# A nanobody against a Leptospira MqsR family toxin

Just where a short loop gives way to a helix, the target presents a valine. Its small, branched side chain offers a hydrophobic surface, while its backbone offers a hydrogen bond. The protein it belongs to is an MqsR family toxin from a type II toxin-antitoxin system of Leptospira, and the binder was a 122-residue nanobody. Every structure described here is a model of the two proteins together, and every binding outcome is a prediction rather than a measurement.

The target sequence: MAPTYSLEKIKKLIRENKCGMTVSATKDAFEYFTLNQDEAIEEVLDLKKENFKKTMPSKQVVGLFQDVYKKSISGKDAYIKLQISKKGDAVIISFHDYT

The starting nanobody: QVQLQESGGGSVQAGGSLKLSCAASGRTFSTNAMGWFRQAPGQDREFVATINRGGSTYYADSVKGRFTISRDNAKNTGYLQMNSLKPEDTAVYYCAAGDIEDLYWERLYDYWGQGTQVTVSS

A model of the two together, with the target as the first chain:
């Protein structure tokens, strides 16, 4: 299955400084992987198509979808969930351990 | 559509307290993040606090321990209890709501109130 959002479009938005993280994603990236926000965003820039796992519907907004990626970081698998917002910004929704 | 209206602003002396309210109308308030932002004259709007649908909160360092955000989903109302107020808390306070939970970045908040003035004198 293909992701809802092109990974290349996500990366383009990040490079244009049109990217943010949720509070929980920011806290989890630090707690699980010892990454600050900039470092977590760099891990998203390093994602590849094979890291894509599934698409999920947003629990908050009907008709919106979120893409889940799995990536090994320092020997631990990360659950990374991405969305493009209504205003066109890339958003890191989740960044916690994959289990 | 979500419409937000703040109330409870005013003037107090340093050390005083105020409680702001944010009344929401529309279908999405109970499912969205609710946040408070503030803007002092000549400064950019800054994040104050956010609360998600489940009640988890996050605060700017400058207000931790003094401010408490809460929400009553049944009343479609959010609150900001401000204690131990300082002159540097003087600002227009804005309520905001967003479709994504758990937000502190103002660009991701979709709905904004008109603001309520808080003035803290020495």

Residues are numbered sequentially along each chain, without an antibody numbering scheme. That valine, the target's Val23, initially touched the binder's Tyr58 in CDR2 and its Asp102 and Tyr104 in CDR3. Each trial changed the best design so far, called the reference, and was compared with it.

## CDR3 against the target's strands

The first trial was W105V, and predicted binding was weaker. The binder's Trp105, in CDR3, had rested against the target's Cys19, Gly20 and Asp89. Glycine has no side chain, so it leaves a stretch of strand open for a broad ring to cover. Valine probably could not span that surface, although the variant's placement was too uncertain to confirm this. Tryptophan stayed.

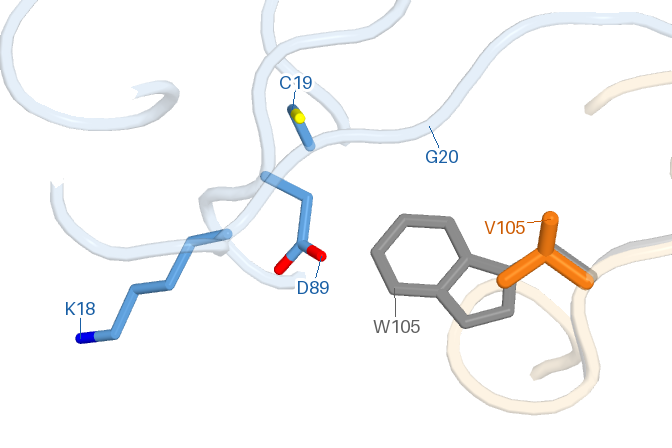
W105V beside the target's Lys18, Cys19, Gly20 and Asp89, with the old side chain in gray, the new one in orange and target residues in blue, as in all the close-ups. Throughout, dashed lines are the polar contacts of just the one model drawn; the text follows the consensus of the predictions, so the two can differ.

With L108I, also in CDR3, computed binding went down. The original leucine lay against the target's Val91, a hydrophobic strand residue. Isoleucine is the same size but branches closer to the backbone, which may have spoiled the fit. No reliable arrangement of the complex emerged, and leucine was retained.

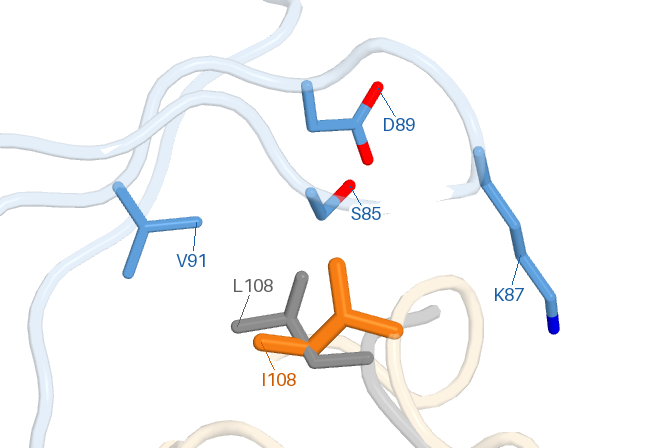
L108I with the target's Ser85, Lys87, Asp89 and Val91.

D99N underperformed in silico and was dropped. The binder's Asp99, early in CDR3, had touched the target's Val61 and formed a salt bridge with its Lys86. Asparagine keeps the shape but gives up the charge. A lost attraction is therefore a plausible cause for this reference, though the new contacts could not be established.

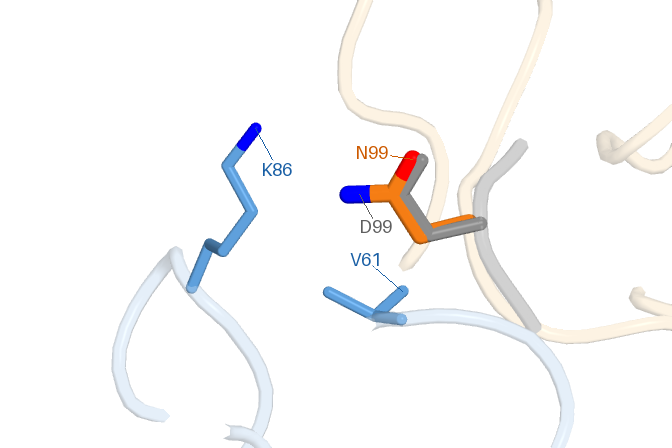
D99N near the target's Val61 and Lys86.

## The Val23 helix and the Asp89 strand

The Y58V variant was predicted to bind more weakly. In CDR2, the binder's Tyr58 had laid its side chain against the target's Val23. Valine is hydrophobic too, but much shorter, and may have fallen short of the helix. The model did not settle on a dependable binding position, and tyrosine remained.

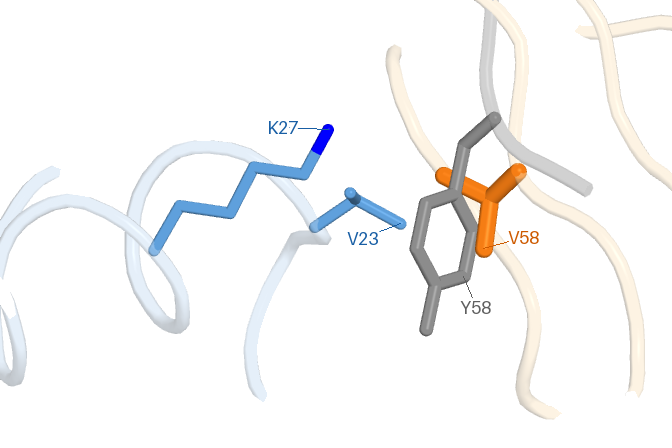
Y58V facing the target's Val23 and Lys27.

Y58G+R107L also underperformed in silico. Glycine removed the binder's ring from beside the target's Val23 altogether. In CDR3, Arg107 had packed against the target's Asp89 and formed a salt bridge with it, while its backbone hydrogen-bonded to the target's Lys87. Leucine cannot supply that positive charge. Either substitution could have hurt, and with the complex poorly defined, neither could be singled out. Both were discarded.

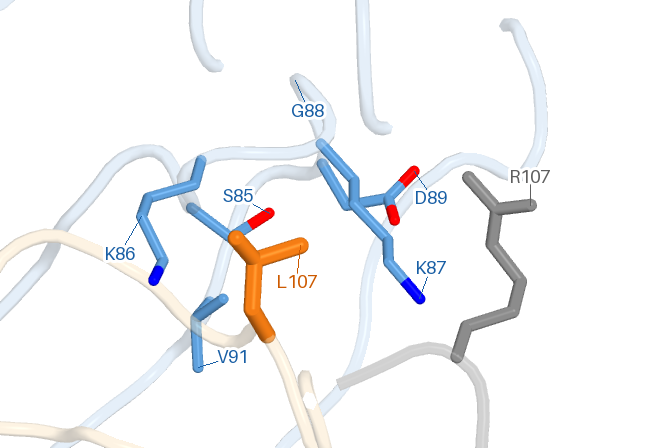
R107L, with the variant laid onto the earlier design's pose, near the target's Ser85, Lys86, Lys87, Gly88, Asp89 and Val91.

For D102S+R107H, predicted binding was weaker, leaving the reference unchanged. The binder's Asp102 had sat against the target's Val23 and Ser24, hydrogen-bonding backbone to backbone with the valine and to both the backbone and side chain of the serine. Aspartate suits the start of a helix, where backbone NH groups lack partners. The substituted serine is shorter and neutral, and histidine, usually uncharged, is a doubtful replacement for arginine beside the target's Asp89. The variant had no trustworthy placement, and the two effects could not be separated.

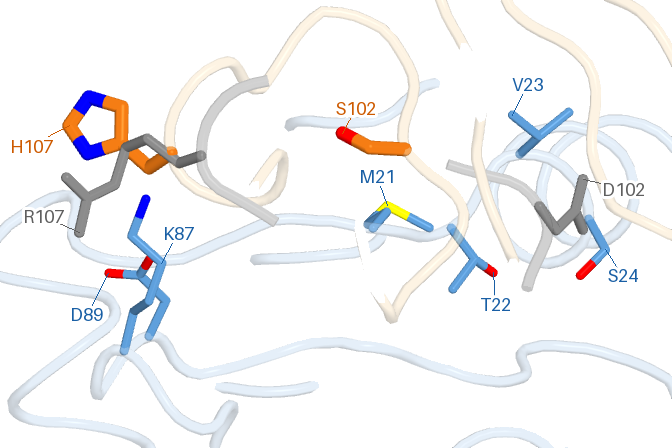
D102S+R107H among the target's Met21, Thr22, Val23, Ser24, Lys87 and Asp89.

## The Gln60 loop and the edges of the site

T31I sent computed binding sharply up and became the new reference. The binder's Thr31, in CDR1, had only grazed the target's Gln60, and isoleucine made no consistent contact with the target. The additions appeared in CDR3. There, Tyr104 came to rest against the target's Thr26, while Trp105 reached the target's Met21 and hydrogen-bonded to its Gln37. Replacing a hydroxyl with hydrocarbon may have influenced how the binder's loops sat together, but the contacts do not reveal how.

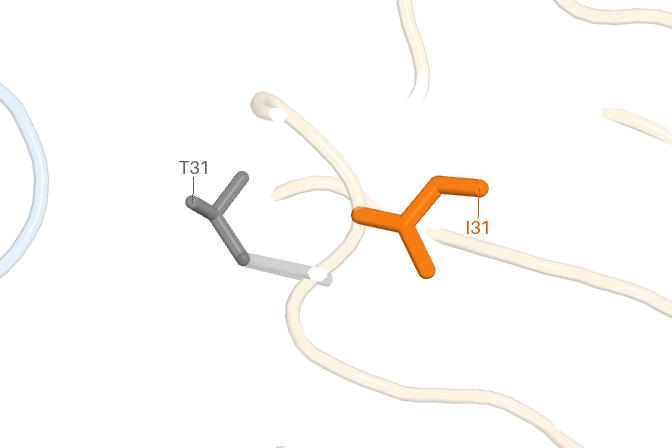
T31I, with the old binder laid onto the new pose and no target residue close enough to be drawn.

Next came E101D, which was predicted to bind far more weakly and was set aside. The binder's Glu101, in CDR3, had both packed against and hydrogen-bonded to the target's Gln60. Aspartate, one carbon shorter, kept only the hydrogen bond. Farther along CDR3, Tyr104 lost its packing against the target's Thr22 and Thr26, and Trp105 exchanged the target's Met21 for Lys18 and Asp89. In this reference, shortening the side chain seems to have disturbed its aromatic neighbors.

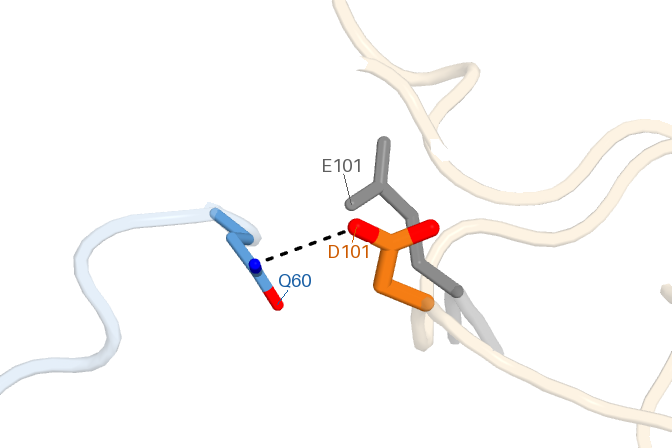
E101D next to the target's Gln60.

Computed binding fell steeply with T50H. The binder's Thr50, in CDR2, had made only glancing contact with the target's Val23. A bulkier, polar ring may have crowded the valine or the binder's own loops, but the modeled complex was too uncertain to tell. Threonine was kept.

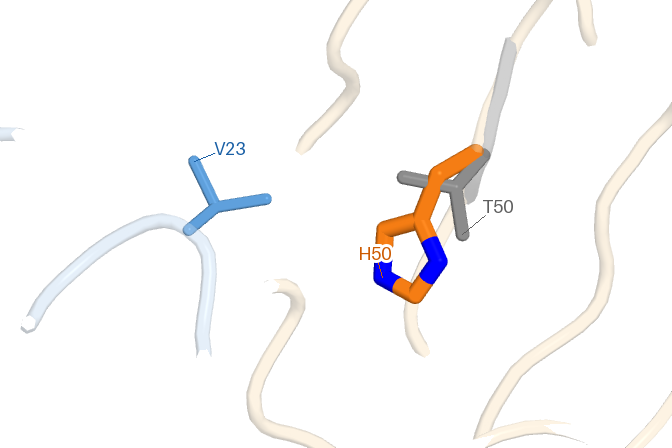
T50H, with the variant laid onto the earlier design's pose, near the target's Val23.

## CDR3 from Val91 to the helix

I100L+Y104M outperformed the reference in silico, and both CDR3 substitutions were carried forward. The binder's Leu100 packed against the target's Val91, as isoleucine had. Tyr104 had touched the target's Thr22, Val23 and Thr26 and hydrogen-bonded to its Thr26 and Gln37. Methionine kept just the packing against Val23 and Thr26. Elsewhere, the binder's Asn32 gained a hydrogen bond to the backbone of the target's Gln60, while Trp105 lost its bond to the target's Gln37.

The tyrosine's hydrogen bonds were thus dispensable in this combination. Flexible methionine may have fitted the helix more comfortably, or leucine may have sat better on the strand. Neither was tried alone, so the credit belongs to the pair.

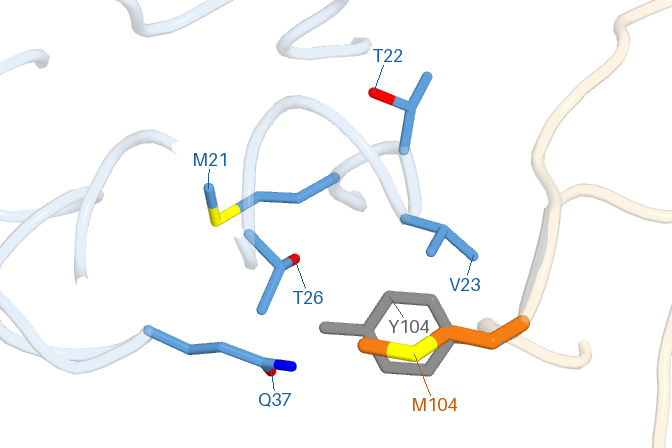
Y104M with the target's Met21, Thr22, Val23, Thr26 and Gln37.

E101D was then tried on this updated reference, and the variant was predicted to bind more tightly. Aspartate packed against the target's Gln60, just as glutamate had. The binder's Trp105 recovered its hydrogen bond to the target's Gln37, and Asn32 gave up its bond to the backbone of the target's Gln60. The same substitution had been costly alongside Ile100 and Tyr104, which suggests that the preferred length at position 101 depended on its CDR3 neighbors. Asp101 joined the reference.

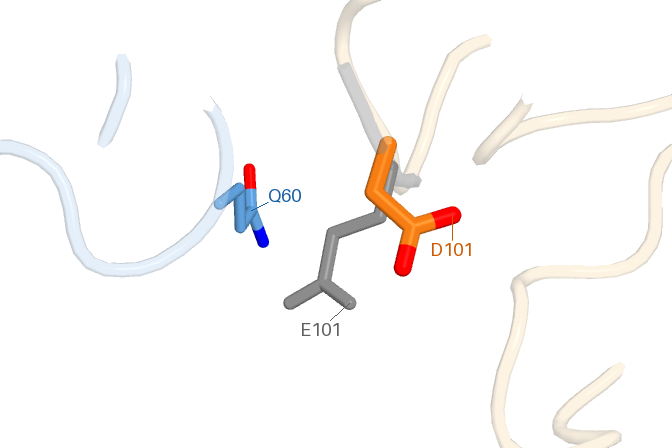
E101D in the updated binder, beside the target's Gln60.

With D102G, predicted binding was much weaker. Glycine preserved the backbone hydrogen bond to the target's Val23 but lost the aspartate's packing against the target's Thr22 and Val23, along with its hydrogen bonds to Ser24. The whole binder shifted. Its Met104 left the target's Val23, and its Trp105 lost contact with the target's Met21 and the bond to Gln37. The binder's Asp99 regained the target's Val61 and Lys86, which did not compensate. Asp102 probably held the loop in register with the helix, and it stayed.

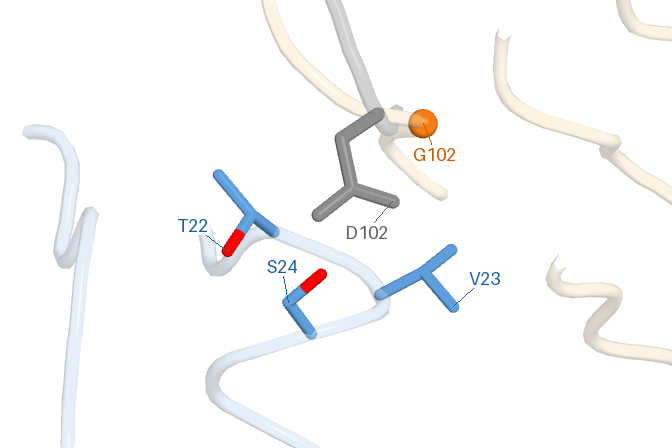
D102G at the target's Thr22, Val23 and Ser24.

## Around Val91 and Gln60

L108S underperformed by a wide margin in silico and was not kept. By now the binder's Leu108 covered the target's Gly20 and Asp89 as well as Val91. Small, polar serine would likely leave that surface uncovered, though the variant could not be placed reliably. Since isoleucine had also fared worse earlier, this position appeared to need leucine's shape as well as its hydrophobicity.

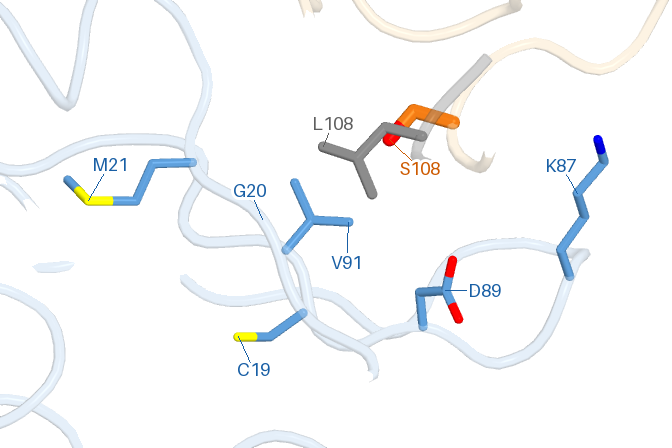
L108S with the target's Cys19, Gly20, Met21, Lys87, Asp89 and Val91.

D101L brought computed binding down substantially, so aspartate remained. Where Asp101 had packed against the target's Gln60, leucine merely brushed it. The binder's Asp102 also lost its packing against the target's Thr22, although Asp99 formed a salt bridge with the target's Lys86. A nonpolar side chain was probably a poor partner for the glutamine's amide, which both acidic residues had been able to engage.

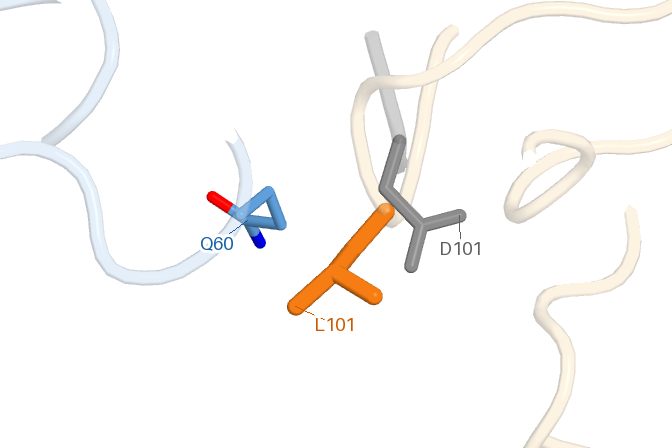
D101L beside the target's Gln60.

The L100H variant was predicted to bind much more weakly. The binder's Leu100 had rested on the target's Val91, whereas histidine touched the target's Val61 and hydrogen-bonded to its Gln83. Meanwhile, the binder's Trp105 lost its bond to the target's Gln37, and Leu108 drew away from the target's Asp89. The new polar contact apparently could not repay the lost packing, and leucine was retained.

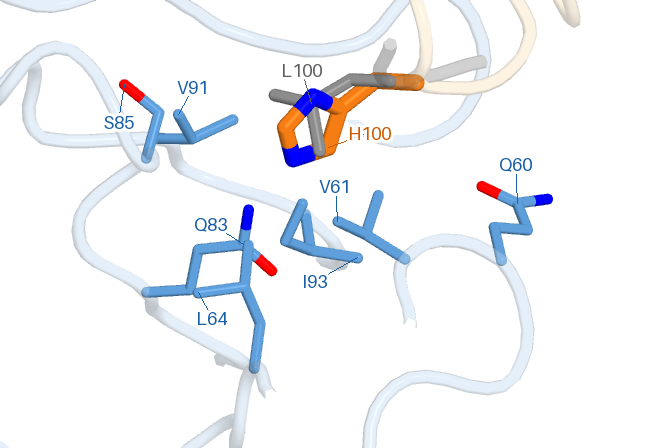
L100H among the target's Gln60, Val61, Leu64, Gln83, Ser85, Val91 and Ile93.

For L100F+Y109I, computed binding dropped heavily, and neither substitution was adopted. Phenylalanine may have been too bulky for the spot where the binder's Leu100 met the target's Val91. Tyr109, also in CDR3, had hydrogen-bonded to the target's Lys87 through its backbone. Isoleucine can in principle do the same, but its branching might alter the loop. With no dependable model of the complex, the cause remained unresolved.

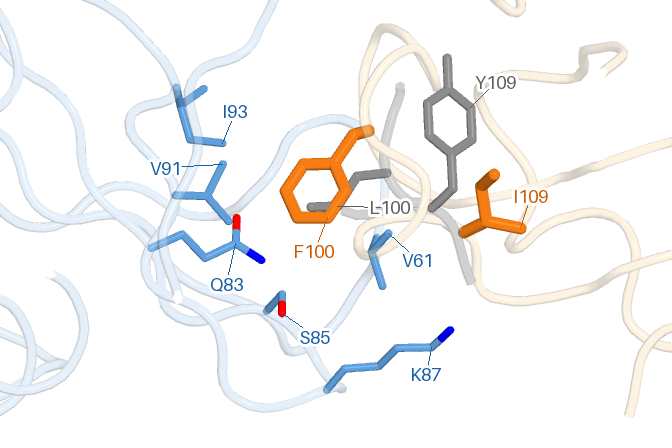
L100F+Y109I with the target's Val61, Gln83, Ser85, Lys87, Val91 and Ile93.

## The assembled interface

The best design carried T31I+I100L+E101D+Y104M. It was predicted to bind far more tightly than the starting nanobody, and its interface was modeled with confidence.

Its sequence: QVQLQESGGGSVQAGGSLKLSCAASGRTFSINAMGWFRQAPGQDREFVATINRGGSTYYADSVKGRFTISRDNAKNTGYLQMNSLKPEDTAVYYCAAGDLDDLMWERLYDYWGQGTQVTVSS

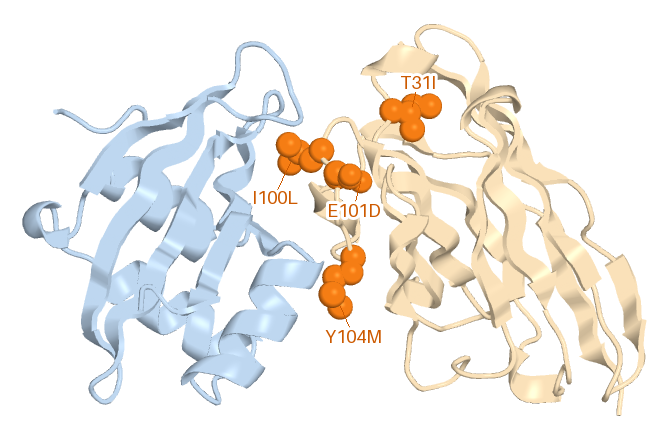
The whole final complex, with the target in pale blue, the binder in pale orange and the side chains that differ from the start as orange spheres.

## What this target wants

Around the target's Val23, the predictions favor an aspartate at binder position 102 to hydrogen-bond with Ser24 and the helix backbone, flanked by Tyr58 and Met104 for packing. On the strands they favor a broad tryptophan at 105, which in the best design covered the target's Cys19, Gly20 and Met21 and reached its Gln37 and Ile41. The target's Val91 appears to want aliphatic partners, supplied by leucines at 100 and 108.

At the polar edges, the models favor an acidic residue at 101 beside the target's Gln60, with its length matched to its neighbors. The binder's Arg107 paired with the target's Asp89, and the Asp110 side chain and Tyr109 backbone engaged the target's Lys87, although none of these binder positions was tested alone. Ile31 was strongly favored without any lasting target contact.

The predictions argue against shrinking the binder's residues at 58, 102 or 105, putting polar side chains at 100 or 108, and placing histidine at 50 or leucine at 101. Even the conservative L108I and D99N were disfavored in the starting design. Above all, they favor keeping CDR3 seated across both helix and strands, since a new salt bridge or hydrogen bond did not rescue variants that loosened that packing.